The surface that this nanobody covered on its target, a Sel1 repeat-containing protein from Chromatiales, was built mostly of helices and an adjoining loop, with charged side chains set among nonpolar ones. All complexes described here were modeled, and the binding outcomes are predictions drawn from them, not measurements.

Target sequence: MDLTHWADIGEPMAQGELGLMLLQAGQPERAIHWLEQAAKREDPDAMHWLGRCYICGEGVEADESLGLSWITRAAARGHLISQRQVAELGV

Starting nanobody: QVQLVQSGGGLVQAGGSLRLSCAASVRISSRSKMGWYRQAPGKQRELVADIISEVLTDYADSGKGRFTISRDNAKNTVYLQMNRLKPEDTAVYYCHAFIRGVPNGQAWGQGTQVTVSS

Structure prediction before any mutation:
Amino acid sequence: MDLTHWADIGEPMAQGELGLMLLQAGQPERAIHWLEQAAKREDPDAMHWLGRCYICGEGVEADESLGLSWITRAAARGHLISQRQVAELGV
Amino acid sequence: QVQLVQSGGGLVQAGGSLRLSCAASVRISSRSKMGWYRQAPGKQRELVADIISEVLTDYADSGKGRFTISRDNAKNTVYLQMNRLKPEDTAVYYCHAFIRGVPNGQAWGQGTQVTVSS
């Protein structure tokens, strides 16, 4: 309840958390809405999850180049999992 | 239609280990996502782990450090190794695949019960 309120008024961490919850609930189209808003505010978790959605086409039309760009930007913002994945992919 | 055939699961004492397997009926691209969800009584289905290719692995916090997802692309199979099981891990575990570039390319396994006794 409070999470939805904070997401609605634009708090980026709340938007990222709501997006992840929607992904985990199997509602990826709704998740993309929130993940994109949080990722535009450079929330590293949202950048990471949004990137994965674009790579496999979950909730959006697949765009591997865009998805890899989001993961690389998450790594640049200190996201540890993204940093490991970027290093292993050689991008 | 892609069918997912799950195996593994069952009853185990706390601290024990189980390995879940899930084989797809057709070849699945390495760029497709495979993973595991679980649903405990009275709770929403939640992600446990997923994998794209062999590298893009992600884990939910509840099983982090105890669970390992892996994938054998030659066998079209994804595995979940679950160690140090706790009663809180008791749930029905579902295999999931999201198949890139295929209309209606999402598939779910039938589920397997995992019960962890104290």
């Amino acid at each position: 309840m409070d999470l939805t309120h904070w997401a609605d008024i634009g708090e980026p961490m709340a938007q990222g958390e709501l997006g992840l919850m929607l992904l985990q609930a199997g509602q990826p189209e709704r998740a993309i809405h929130w993940l994109e808003q949080a990722a535009k505010r450079e929330d590293p978790d949202a950048m990471h999850w949004l990137g994965r959605c674009y790579i496999c086409g979950e909730g959006v039309e697949a765009d591997e180049s865009l998805g890899l760009s989001w993961i690389t930007r998450a790594a640049a913002r200190g996201h540890l999992i993204s940093q490991r994945q970027v290093a292993e992919l050689g991008v | 239609q892609v069918q997912l055939v799950q195996s593994g699961g069952g009853l185990v004492q706390a601290g024990g280990s189980l390995r879940l397997s899930c084989a797809a009926s057709v070849r699945i691209s390495s760029r497709s996502k495979m993973g595991w969800y679980r649903q405990a009584p009275g709770k929403q289905r939640e992600l446990v782990a997923d994998i794209i290719s062999e590298v893009l692995t992600d884990y939910a916090d509840s099983g982090k450090g105890r669970f390992t997802i892996s994938r054998d692309n030659a066998k079209n199979t994804v595995y979940l190794q679950m160690n140090r099981l706790k009663p809180e891990d008791t749930a029905v575990y579902y295999c999931h695949a999201f198949i890139r570039g295929v209309p209606n390319g999402q598939a779910w396994g039938q589920g397997t019960q995992v019960t962890v006794s104290s």

Residues are numbered sequentially along each chain, not by an antibody scheme. At the start, the binder's CDR2 lay against the target's helices around Arg52 and Gln85, while CDR1 and CDR3 met the region around Cys56, Glu58 and Glu64. Each trial made a replacement in the best design so far, the incumbent, and was judged against it.

In the first trial, R100P in the binder was predicted to leave binding about as it was. Arg100 of CDR3 had rested against the target's Cys56 and Ala62 and formed a salt bridge with Glu64. Proline kept only the Cys56 contact, suggesting that the salt bridge contributed little. Elsewhere, the binder's Leu56 reached target Ile55, and framework residues Tyr37 and Leu47 left target Gln24.

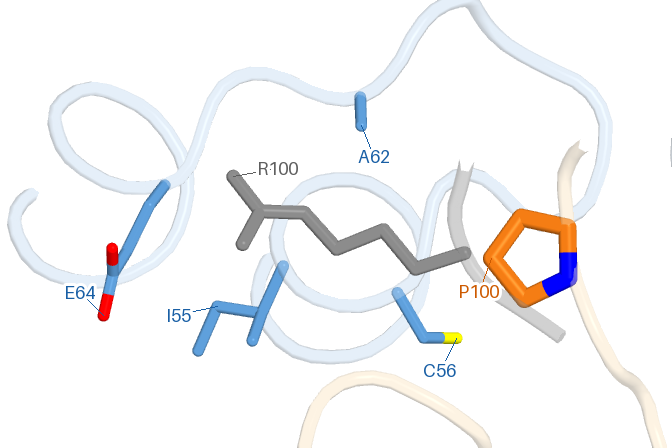
R100P near target Ile55, Cys56, Ala62 and Glu64, with the old side chain gray, the new one orange and target residues blue. Throughout, dashed lines are the polar contacts of just the one model drawn; the description keeps to bonds found in a majority of the models.

The model estimated that I52F diminished binding. Ile52 of CDR2 had nestled against the target's Arg52 and Cys56, and the variant could not be placed reliably. The rigid aromatic ring may have been too large for a space suited to isoleucine.

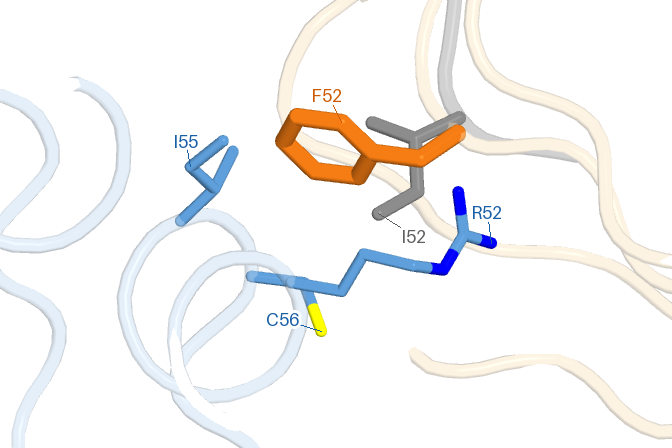
I52F laid onto the earlier design's pose, beside target Arg52, Ile55 and Cys56.

Variant K33R was classed as lowering predicted affinity. Lys33 of CDR1 had touched the target's Cys56 and paired with Glu58. Arginine preserved the charge but yielded no trustworthy complex, so the size and shape of the charged group probably mattered too.

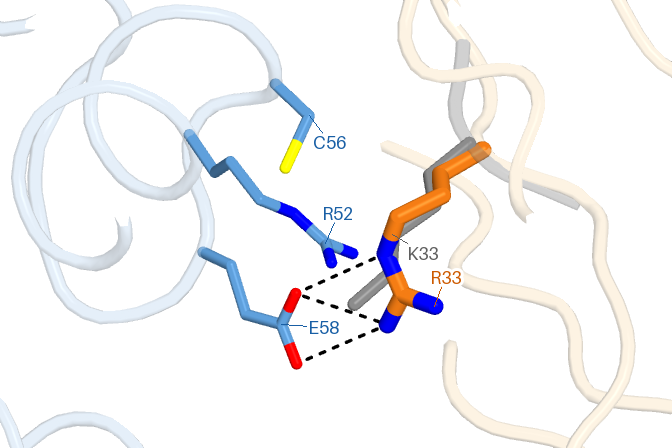
K33R with target Arg52, Cys56 and Glu58.

With F98Q, predicted binding suffered. Phe98 of CDR3 had covered the target's Cys56, Gly57 and Glu58, and with glutamine the binder's position became uncertain. A flat ring can lie closely over the backbone exposed at a glycine, which a flexible polar chain presumably did less well.

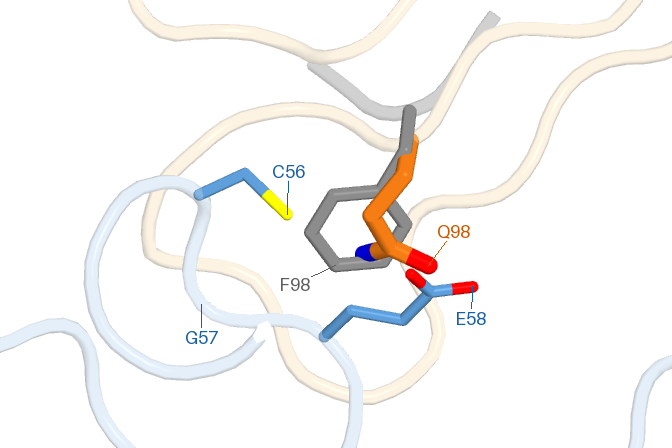
F98Q with target Cys56, Gly57 and Glu58.

D50P probably left the binder holding the target less tightly, according to the model. Asp50 of CDR2 had formed a salt bridge with the target's Arg52, and no dependable pose emerged without it. Proline both removes the charge and constrains the backbone, and either effect could have been responsible.

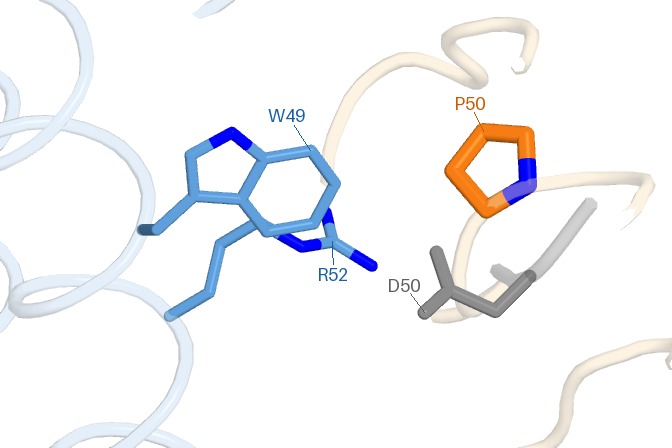
D50P laid onto the earlier design's pose, near target Trp49 and Arg52.

The R100Y variant was computed to be a weaker binder than the incumbent, and its placement was unresolved. Proline had already given up the salt bridge to target Glu64 without penalty, so the likelier difficulty was fitting a bulky ring near target Cys56 and Ala62.

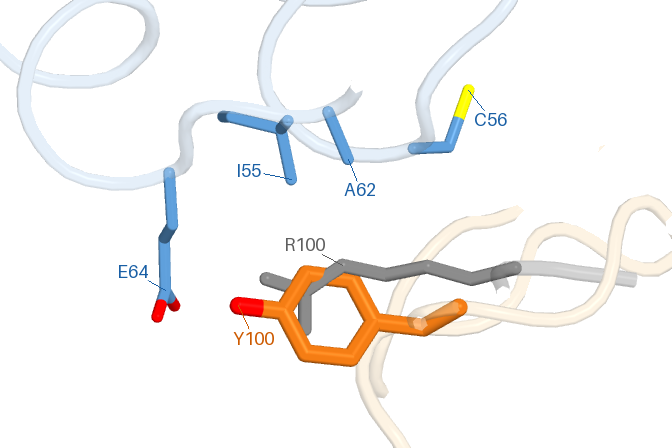
R100Y with target Ile55, Cys56, Ala62 and Glu64.

K33N in the binder was predicted to weaken binding, and gave no convincing complex. Asparagine is short and neutral, and could not reproduce the lysine's salt bridge to target Glu58. Together with K33R, this suggested a need for both the charge and the slender reach of lysine.

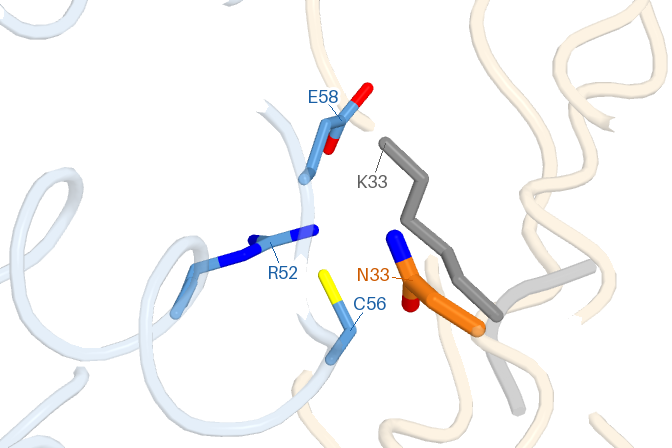
K33N with target Arg52, Cys56 and Glu58.

The model estimated that I52P reduced binding, and it found no settled pose. Proline probably could not fill the space against target Arg52 and Cys56, and may have distorted CDR2. Nonpolar character alone seemed insufficient here.

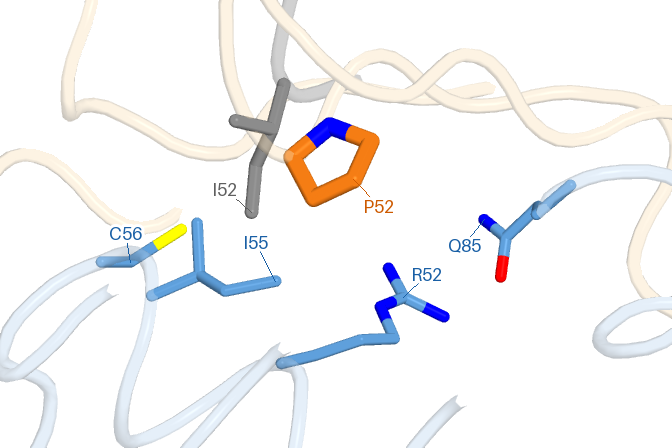
I52P with target Arg52, Ile55, Cys56 and Gln85.

Variant F98N was computed to be affinity-lowering. Like glutamine, asparagine left the docking in doubt. Neither amide offered a broad nonpolar face to the target's Cys56, Gly57 and Glu58, which strengthened the case for the ring.

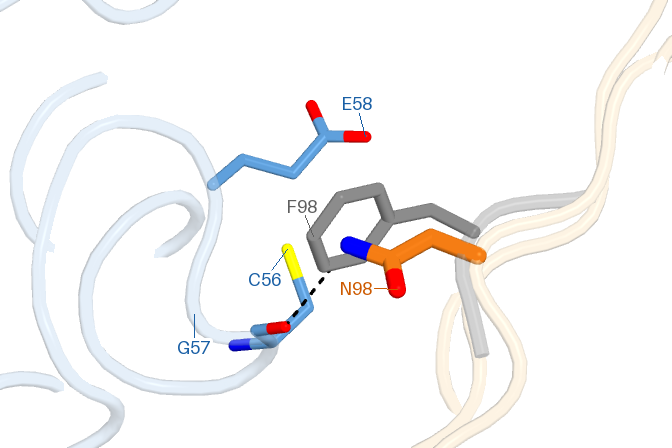
F98N with target Cys56, Gly57 and Glu58.

For T57P, modeled binding declined. Thr57 of CDR2 had hydrogen-bonded to the target's Gln85 through its backbone, and the variant had no reliable pose. Proline lacks an amide hydrogen and restricts backbone angles, either of which might have disrupted that arrangement.

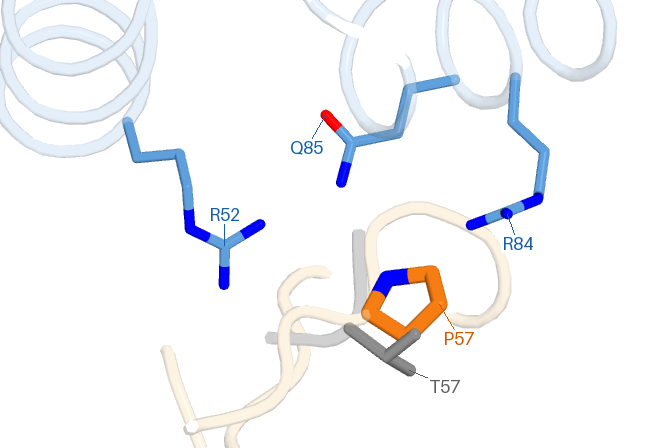
T57P with target Arg52, Arg84 and Gln85.

I51L was expected to leave the binder holding the target about as tightly. Both isoleucine and leucine at this CDR2 position only grazed the target's Arg52, so little was apparently at stake. The binder's Leu47 shifted from target Gln24 to Trp49, and its Leu56 reached target Ile55.

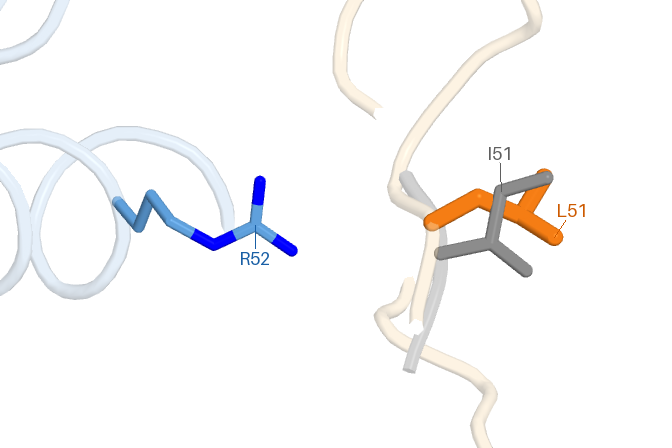
I51L beside target Arg52.

The L56I variant was little different from the incumbent in predicted binding. Leu56 of CDR2 had leaned on the target's Gln85 and made a backbone hydrogen bond to Arg52. Isoleucine lost that bond but packed against Arg52, Gln85 and Leu89, perhaps in compensation. The binder's Tyr37 again left target Gln24.

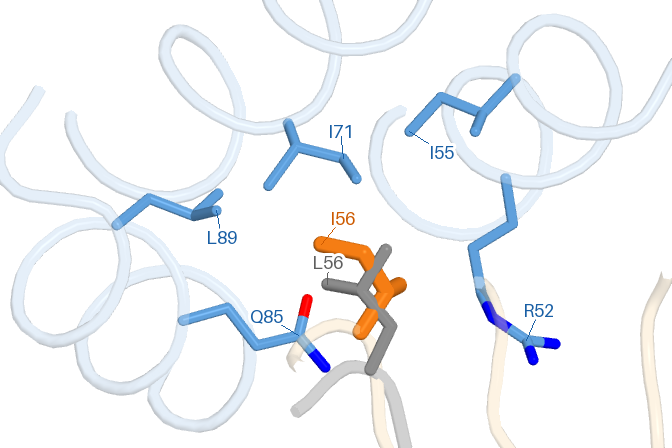
L56I with target Arg52, Ile55, Gln85 and Leu89.

R100S in the binder left predicted binding essentially unchanged. Serine merely brushed the target's Cys56 and Ala62 and made no salt bridge to Glu64. As with proline, a compact residue appeared to serve as well as arginine, and the starting design remained the incumbent.

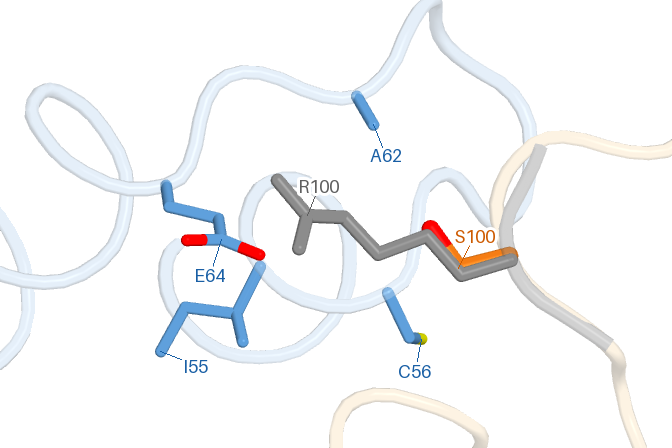
R100S with target Ile55, Cys56, Ala62 and Glu64.

The model estimated that Q106Y boosted binding greatly. Gln106 of CDR3 had made no persistent contact, whereas tyrosine lay against the target's Gly26, Pro28 and Glu58 and hydrogen-bonded to Glu58. Aromatic rings pack well on glycine and proline, and the hydroxyl can engage a carboxylate, so this new patch probably explained the gain. The binder's Leu56 also met target Ile55 and its Tyr37 left target Gln24, but both shifts had occurred in neutral trials. The Q106Y variant became the incumbent.

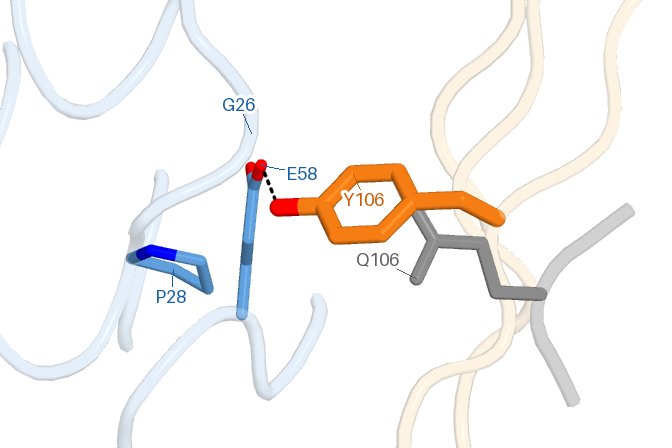
Q106Y with target Gly26, Pro28 and Glu58.

Variant L56Q was classed as sharply lowering predicted affinity. In the incumbent, Leu56 packed against the target's Ile55 and Gln85 while its backbone bonded to Arg52; with glutamine, no credible complex was found. Since isoleucine had been tolerated earlier, the site appeared to need a nonpolar side chain.

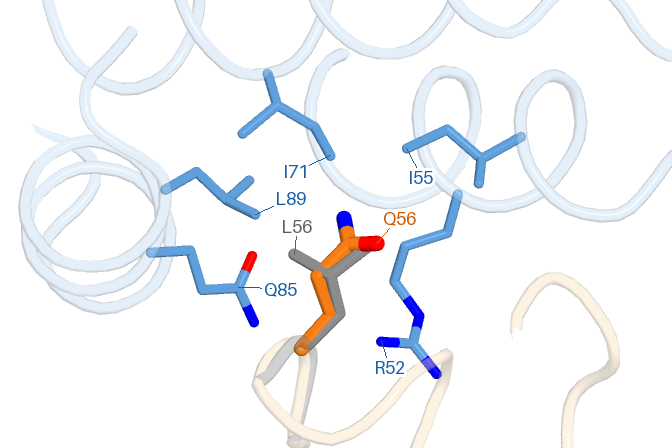
L56Q laid onto the earlier design's pose, among target Arg52, Ile55, Gln85 and Leu89.

With T57A, predicted binding improved. The backbone of the binder's Thr57 had by then been bonding to both Arg84 and Gln85 of the target. Alanine retained only the Gln85 bond, while the binder's neighboring Asp58 gained a hydrogen bond to Gln85. A smaller side chain may have let this segment settle more favorably, without proline's constraints. Q106Y+T57A became the incumbent.

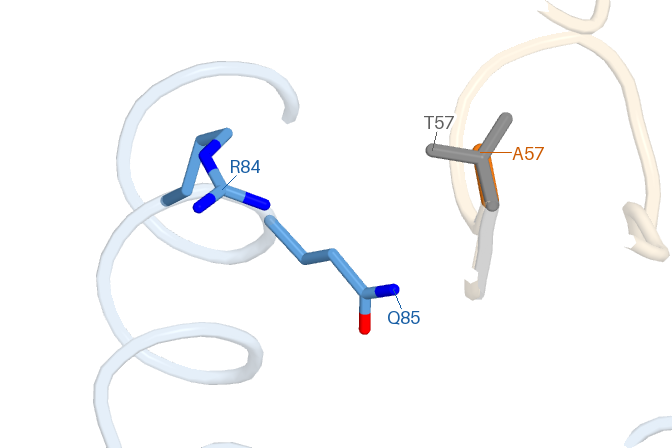
T57A with target Arg84 and Gln85.

R100S, tried on this new incumbent, was predicted to make the binder hold the target more tightly. Arg100 had been contacting the target's Cys56, Ala62 and Glu64 and bonding to the backbone of Ile55. Serine exchanged all this for a hydrogen bond to the backbone of target Cys56, and the binder's Asp58 lost contact with target Trp49. The same replacement had been neutral before, so the intervening changes may have positioned serine to make its bond. It was carried forward.

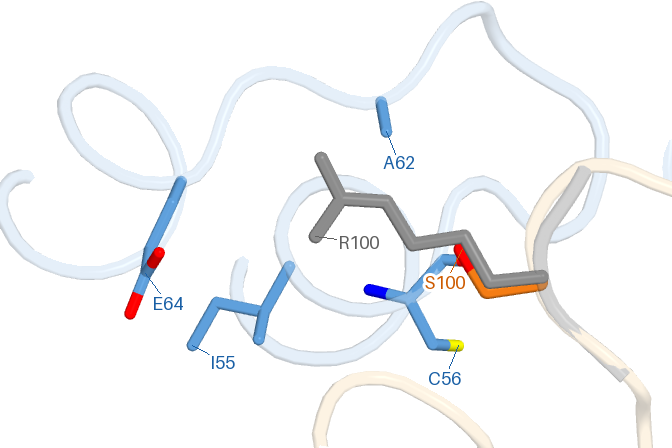
R100S with target Ile55, Cys56, Ala62 and Glu64.

The I52F variant of that design was computed to be a far weaker binder than the incumbent. Phenylalanine still touched the target's Arg52 but traded Cys56 for Ile55 and Ile71. The binder's Val55 lost target Leu89, and its Leu56 lost both the packing on target Ile55 and the backbone bond to Arg52. The binder's Lys33 also came close to the like-charged target Arg52. The ring appeared to have displaced its neighbors, consistent with the earlier inference about its size, and it was not kept.

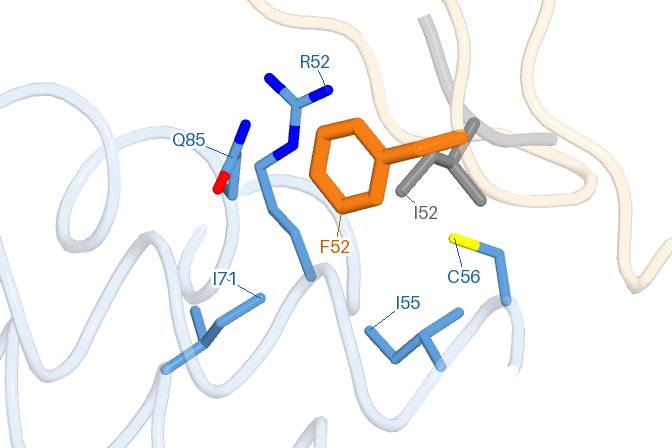
I52F with target Arg52, Ile55, Cys56, Ile71 and Gln85.

The best design overall was therefore T57A+R100S+Q106Y. It had a confidently modeled interface and was predicted to bind far better than the starting nanobody.

Final sequence: QVQLVQSGGGLVQAGGSLRLSCAASVRISSRSKMGWYRQAPGKQRELVADIISEVLADYADSGKGRFTISRDNAKNTVYLQMNRLKPEDTAVYYCHAFISGVPNGYAWGQGTQVTVSS

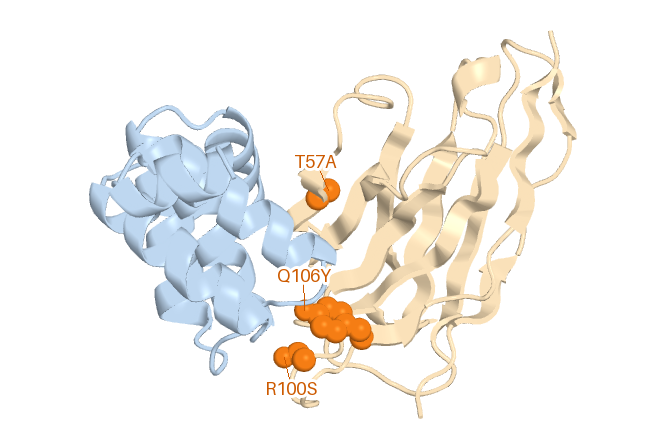
The whole final complex, with the target pale blue, the binder pale orange and the side chains that differ from the start as orange spheres.

Taken together, the predictions favored a binder that surrounded the target's Arg52 and Glu58 with complementary side chains. Binder Asp50 and Asp58 supplied negative charge to Arg52, although Asp50 was tested only against proline and Asp58 was never replaced. Target Glu58 was best served by lysine at binder position 33 and by aromatic rings: Phe98 over the target's Cys56 to Glu58, and Tyr106 extending the interface onto its Gly26 and Pro28.

Along the helices, the models favored branched aliphatic side chains, with isoleucine at binder position 52 and leucine or isoleucine at 56. Small residues suited binder positions 57 and 100, where alanine and serine allowed hydrogen bonds to the target's Gln85 and Cys56 backbone, respectively; a salt bridge from position 100 to target Glu64 appeared dispensable. In the binder, the predictions argued against proline at 50, 52 or 57, aromatic bulk at 52 or 100, polar amides at 33, 56 or 98, and even the conservative exchange of Lys33 for arginine.